Engineer: A histidine sits in a loop near the end of this target, a restriction endonuclease. How does our nanobody meet it?
Target sequence: MKAGHLTLAKVDAMTGTEFEDLVASLCRRDGCTQVRRVGGANDNRADVVGRLPDGRSLVIQCKRYAPTSTIAIRELRDLLGAKVHFAADLAVLVTTTRFSSPSERFALEHGILAVHRDHLGL
Starting nanobody: QVQLVESGGGLVRTGGSLRLSCAASGSDSRIFHAKWYRQAPGLQREWIATIFSSGSTDYASSVEGRFTGSRENEETVYLYLNNLEPEDTAVYYCEVTILRTFRTYWGQGTQVTVSS

Backbone model:
């Protein structure tokens, strides 16, 4: 069966921009609307914004890092700033690497969804 | 669309053990993360454990070292209650967030009673 399926190895080899495009396309696959890439010179910017099928707004930051890296808590703090800036209902950090335990705890405490690429449903 | 089934509660003596189960079923039932809470009579619901999407766990100080949360698979999480004390008597609830939708669901609760 050849339906354009991506492997995790191919995801890990993507550029940051390609990873952002993938995440945006997966949001649309899952029924999100108003999905767009966002840019700017803002410390609190997100990479992708959209709206879930249930009406909740979301902001997404994408971090394509080496598998041996770990997402630090400051990355989640930056995303929290973006959540406030966009007045979003949900904030999601999607990454190709893993979260430290303090980062996972911080994310949960602040309504941030810490999503590893294994959970993208490719 | 998602149904949660909690089980494993019951009557146990002090020092005993139980395994609570929270199983999601339905058309979109993969668990992103889960939390366990408990509520003793007349008290507010108390957070006791989180099972993160990574499989990592975090615990309230009142239960750390005695309770262990884990994933069985994408649709089922457990809470192992060890060295139970009468103060652990409560209705235990799971709260799950579903992966594809990020919606949160609560179970109906399972009673744990620890006798002297």

Analyst: That is target H119, numbering each chain sequentially, and binder L99 rests against it. CDR1 lies on target strand residues L113 to V115, CDR2 faces a helix bearing E104, R105 and L108, and CDR3 also reaches target D30, R56 and L90. All structures and binding outcomes here are computed by a model, not measured.

Engineer: What do the substitutions F32I and D58H do?

Analyst: Predicted affinity is about unchanged, so the start remains our reference, the best design so far. In CDR1, I32 keeps target V115 but loses L113 and A114. In CDR2, H58 still touches target R105, without the salt bridge. Binder S53 gains a hydrogen bond to the target H116 backbone, perhaps offsetting the losses.

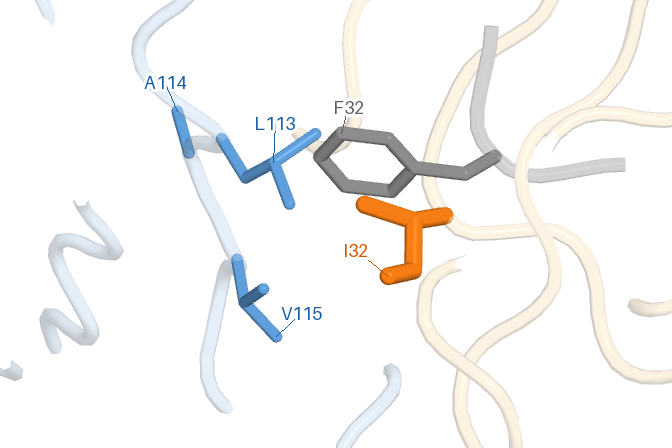
F32I beside target L113, A114 and V115, with the old side chain gray, the new one orange and target residues blue. Only one of the repeated predictions is pictured each time, with dashes for its possible hydrogen bonds; the discussion ignores those that don't recur across predictions.

Engineer: And L99I with T101D, in CDR3?

Analyst: They are expected to hurt, and are dropped. The reference has L99 against target H119 and the T101 backbone bonded to target R56. The variant cannot be placed reliably, so the cause is unclear.

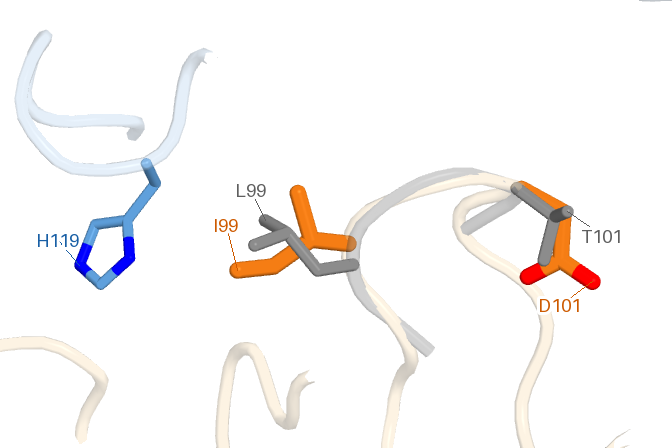
L99I and T101D with target H119.

Engineer: What about T57V and T104S?

Analyst: Predicted binding hardly moves, and the reference stays. Neither position, in CDR2 and CDR3 respectively, holds a lasting contact with the target before or after.

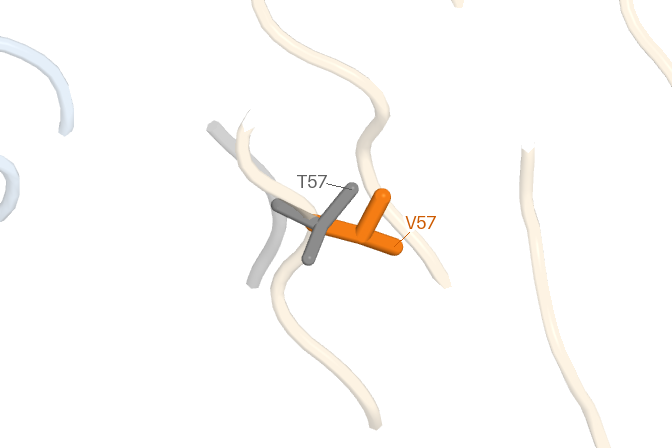
T57V, with no target residue near enough to draw.

Engineer: Suppose we take F52Y and R100K.

Analyst: Predicted affinity again holds level, so neither is kept. Binder Y52 covers target E104, R105 and L108 as phenylalanine does. K100 retains the positive charge but only grazes target D30, which the arginine leans on.

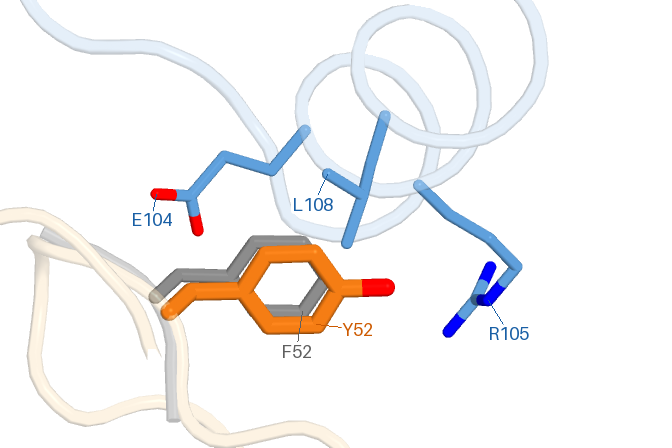
F52Y with target E104, R105 and L108.

Engineer: How do S54V and R100M fare?

Analyst: They are predicted to weaken binding greatly, and are discarded. Valine lacks the hydroxyl with which binder S54 can hydrogen-bond to target E104, and methionine removes the charge beside target D30. With no dependable model of the complex, neither can be singled out.

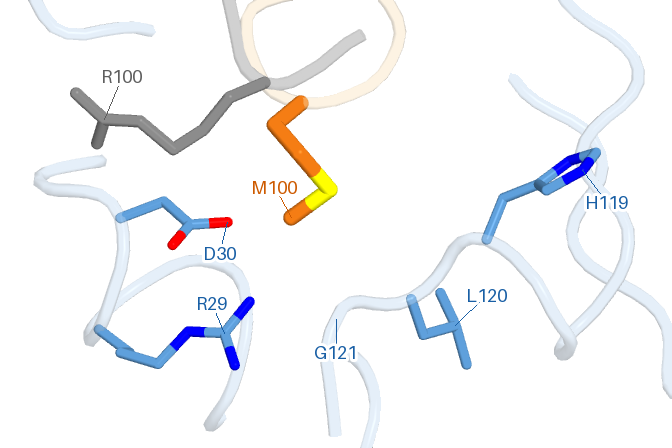
R100M with target R29, D30, H119, L120 and G121.

Engineer: F32Y together with D58N?

Analyst: Predicted affinity falls sharply, so the reference stands. Tyrosine adds a hydroxyl to the ring lying on target L113 to V115, and asparagine cannot form the salt bridge to target R105. The binding mode becomes uncertain. Since D58H gives up that bridge in a neutral variant, its loss alone seems an unlikely explanation.

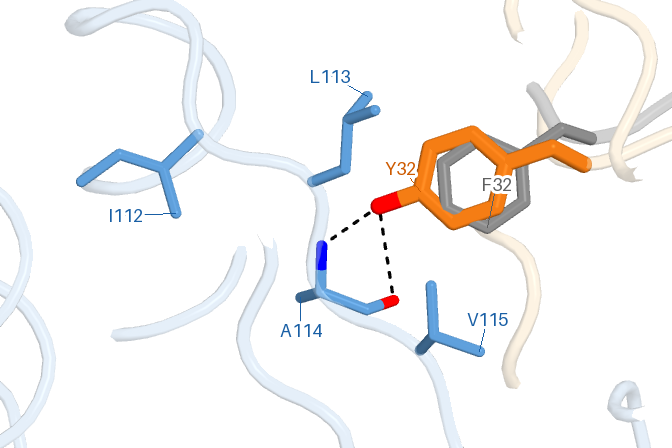
F32Y with target I112, L113, A114 and V115.

Engineer: What happens with F32H and F52Y?

Analyst: This pair is predicted to stabilize the complex and becomes the reference. Binder H32 keeps target L113 and A114, gives up V115, and hydrogen-bonds to the A114 backbone, which a phenyl ring cannot do. Y52 keeps the same helix contacts, while binder K35 and T50 lose target L108. The new bond is a plausible cause, though F32H is not isolated.

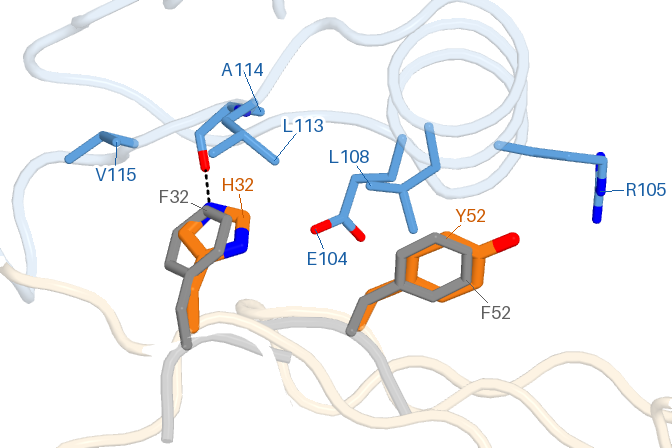
F32H and F52Y with target E104, R105, L108 and L113 to V115.

Engineer: From there, L99F and R100G?

Analyst: Predicted affinity rises, and both carry forward. The larger F99 spans target V115 as well as H119. G100 gives up a salt bridge with target D30 and merely brushes it and target L52. Broader ring contact or a more flexible loop may outweigh that loss.

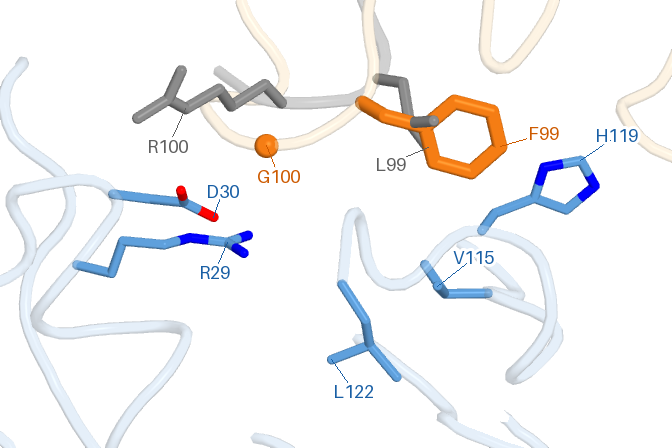
L99F and R100G with target R29, D30, V115, H119 and L122.

Engineer: What of G100Y with R103M?

Analyst: They are expected to hurt, and are set aside. Binder Y100 reaches target D30, L120 and G121 and hydrogen-bonds to the H119 and G121 backbone. M103 settles against target D54, which arginine only skims. These added contacts do not explain the decline.

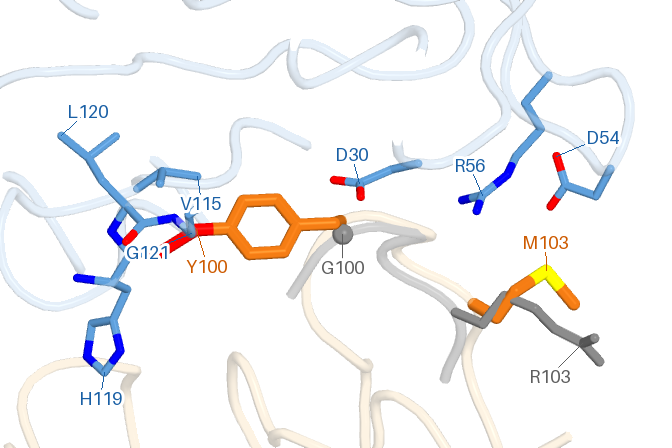
G100Y and R103M with target D30, D54, R56, V115 and H119 to G121.

Engineer: And R30A, S56H and F102D, spread across the CDRs?

Analyst: The trio is predicted to destabilize the complex severely and is not kept. In the reference, binder R30 bonds to the target H119 backbone, binder S56 lightly touches the helix, and F102 lies on target L90, V92, L113 and V115. A charge on that hydrophobic patch is probably costly, but the variant has no trustworthy placement to confirm it.

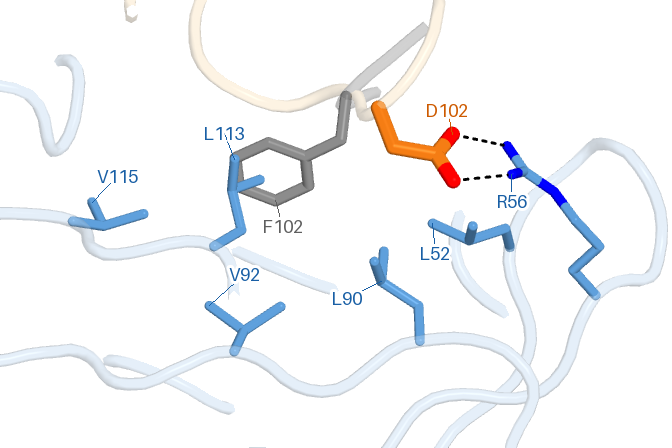
F102D with target L52, R56, L90, V92, L113 and V115.

Engineer: How about D28P with G100Y?

Analyst: Predicted affinity drops steeply, leaving the reference in place. Binder position 28, in CDR1, has no stable contact either way, though proline might constrain the loop. Y100 now lies against target K2 and D30, without the earlier backbone bonds.

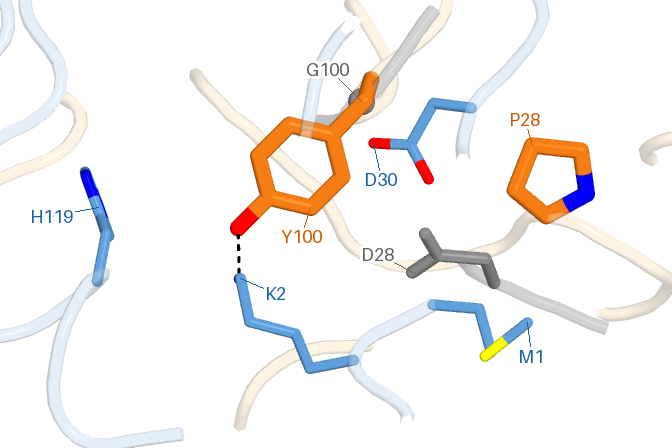
D28P and G100Y with target M1, K2, D30 and H119.

Engineer: Y52F with G100Y?

Analyst: That is expected to hurt badly and is dropped. Binder F52 touches the same helix residues as tyrosine, and Y100 rests only against target D30. The contacts give little reason for so large a fall.

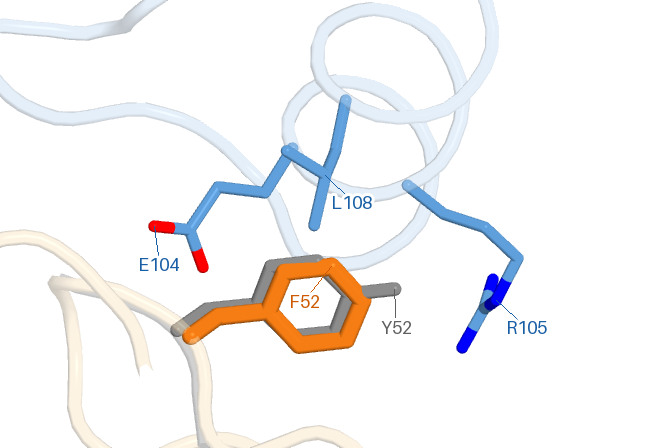
Y52F with target E104, R105 and L108.

Engineer: And G100Y with T101S?

Analyst: Binding is predicted to weaken greatly, so the reference is unchanged. Binder S101 preserves the backbone bond to target R56. Y100 bonds to the target H119 backbone while binder R30 loses its own bond there, so the tyrosine may just displace an existing partner.

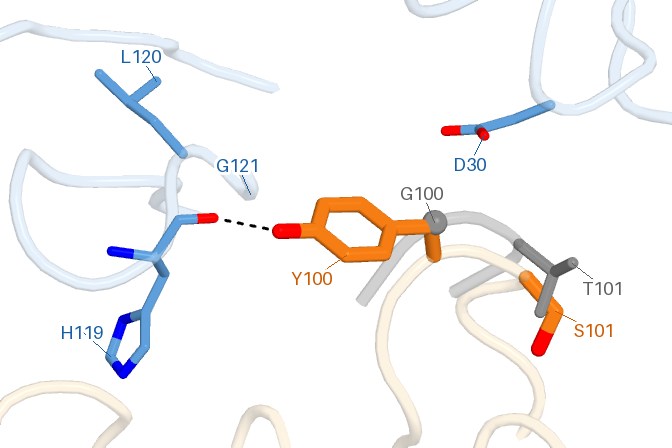
G100Y and T101S with target D30, H119, L120 and G121.

Engineer: What do H32L, H33L and Y52I do?

Analyst: Predicted affinity plunges, and none is retained. They remove the rings that meet target L113, L108 and the surrounding helix, along with the histidine's bond to the target A114 backbone. Aliphatic side chains may fit these surfaces poorly, but the complex is too uncertain to apportion blame.

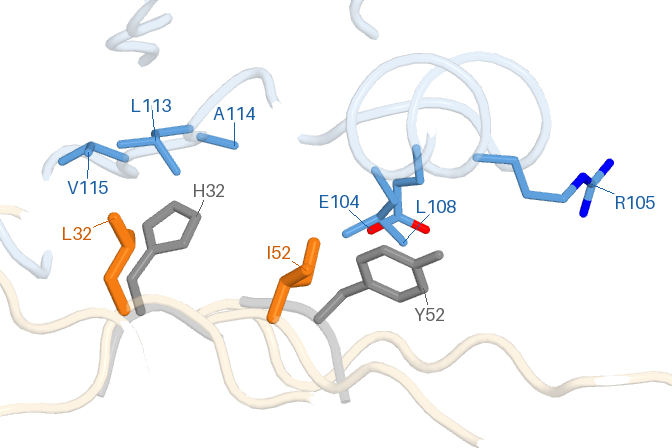
H32L and Y52I with target E104, R105, L108 and L113 to V115.

Engineer: D28P with F99L?

Analyst: They are predicted to weaken binding and are left out. P28 again finds no lasting partner. Binder L99 holds target V115 but loses H119, which suggests the ring helps span both, although the proline could contribute.

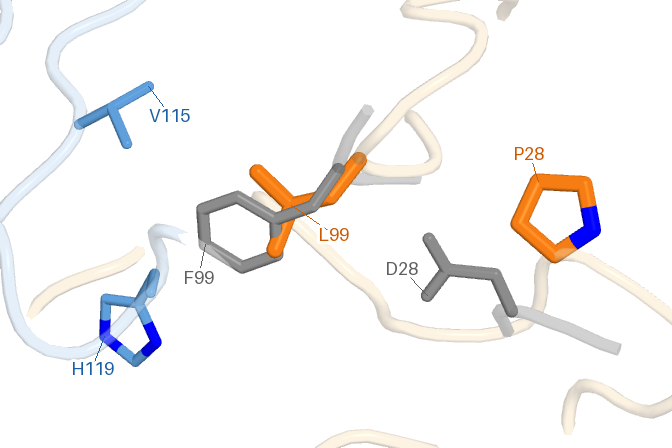
D28P and F99L with target V115 and H119.

Engineer: What about G100Y, T101S and R103M together?

Analyst: The combination is predicted to strengthen binding and becomes the reference. Binder Y100 nestles among target L26, C27, D30, L120 and G121, bonding to D30 through its own backbone and to the backbone of L120. Binder S101 meets target D30 and P53, and M103 lies along target L52 to D54. Both binder 101 and 102 release their backbone bonds to target R56, while binder I31 gains one to target H119.

G100Y with either partner alone is expected to hurt, so the gain appears to need both. I infer that together they let CDR3 shift and seat the tyrosine.

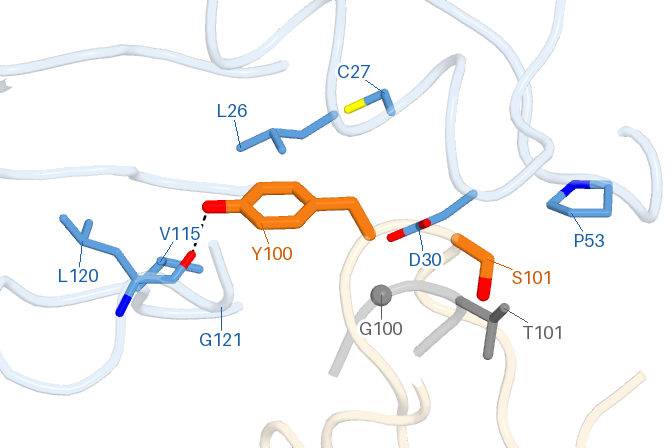
G100Y and T101S with target L26, C27, D30, P53, V115, L120 and G121.

Engineer: And S53G with F102Y?

Analyst: They are predicted to destabilize the complex greatly, and are discarded. Binder G53 loses the serine's bonds to target H116 and H119, bonding through its backbone to target E104 instead. Y102 regains the bond to target R56 but loses target L58 and V92, perhaps because its hydroxyl suits that greasy patch poorly. Either substitution could be responsible.

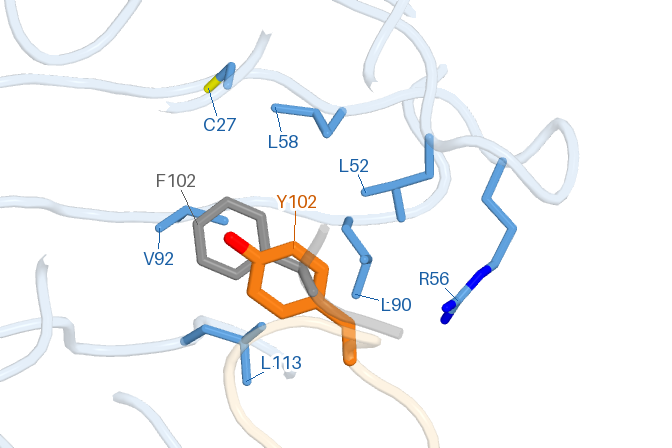
F102Y with target C27, L52, R56, L58, L90, V92 and L113.

Engineer: Which design is best overall?

Analyst: The one carrying F32H, F52Y, L99F, R100Y, T101S and R103M. Its predicted binding is far stronger than the start's, and its interface is modelled confidently.
Final nanobody: QVQLVESGGGLVRTGGSLRLSCAASGSDSRIHHAKWYRQAPGLQREWIATIYSSGSTDYASSVEGRFTGSRENEETVYLYLNNLEPEDTAVYYCEVTIFYSFMTYWGQGTQVTVSS

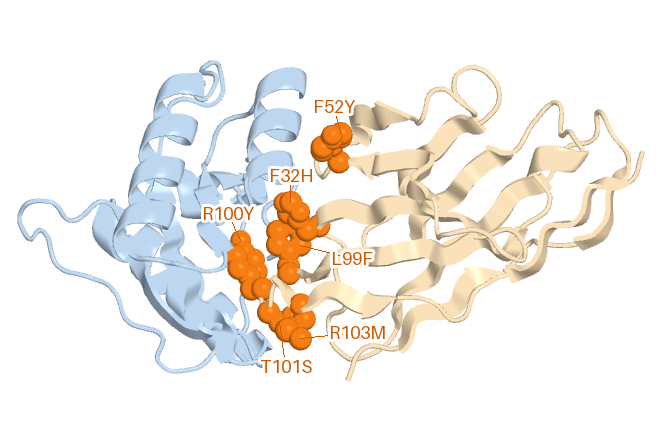
The final complex, target pale blue and binder pale orange, with side chains that differ from the start as orange spheres.

Engineer: So what does this target want from a binder?

Analyst: The predictions favor an aromatic CDR3: F99 across target V115 and H119, F102 on the hydrophobic patch around target L90, V92 and L113, and Y100 between target L26 and L120, provided binder S101 and M103 accompany it. Elsewhere they favor H32 bonding to the target A114 backbone, rings at binder 33 and 52 against the helix, and small hydrogen-bonding residues at binder 53 and 54 for target H116, H119 and E104. The salt bridge from binder D58 to target R105 persists but may be dispensable.

They disfavor Y100 without both partners, and variants that put a charge or hydroxyl at binder 102, strip the serines at 53 or 54, or make 32, 33 and 52 aliphatic together. These substitutions all come in groups, so the evidence on any single one is tentative.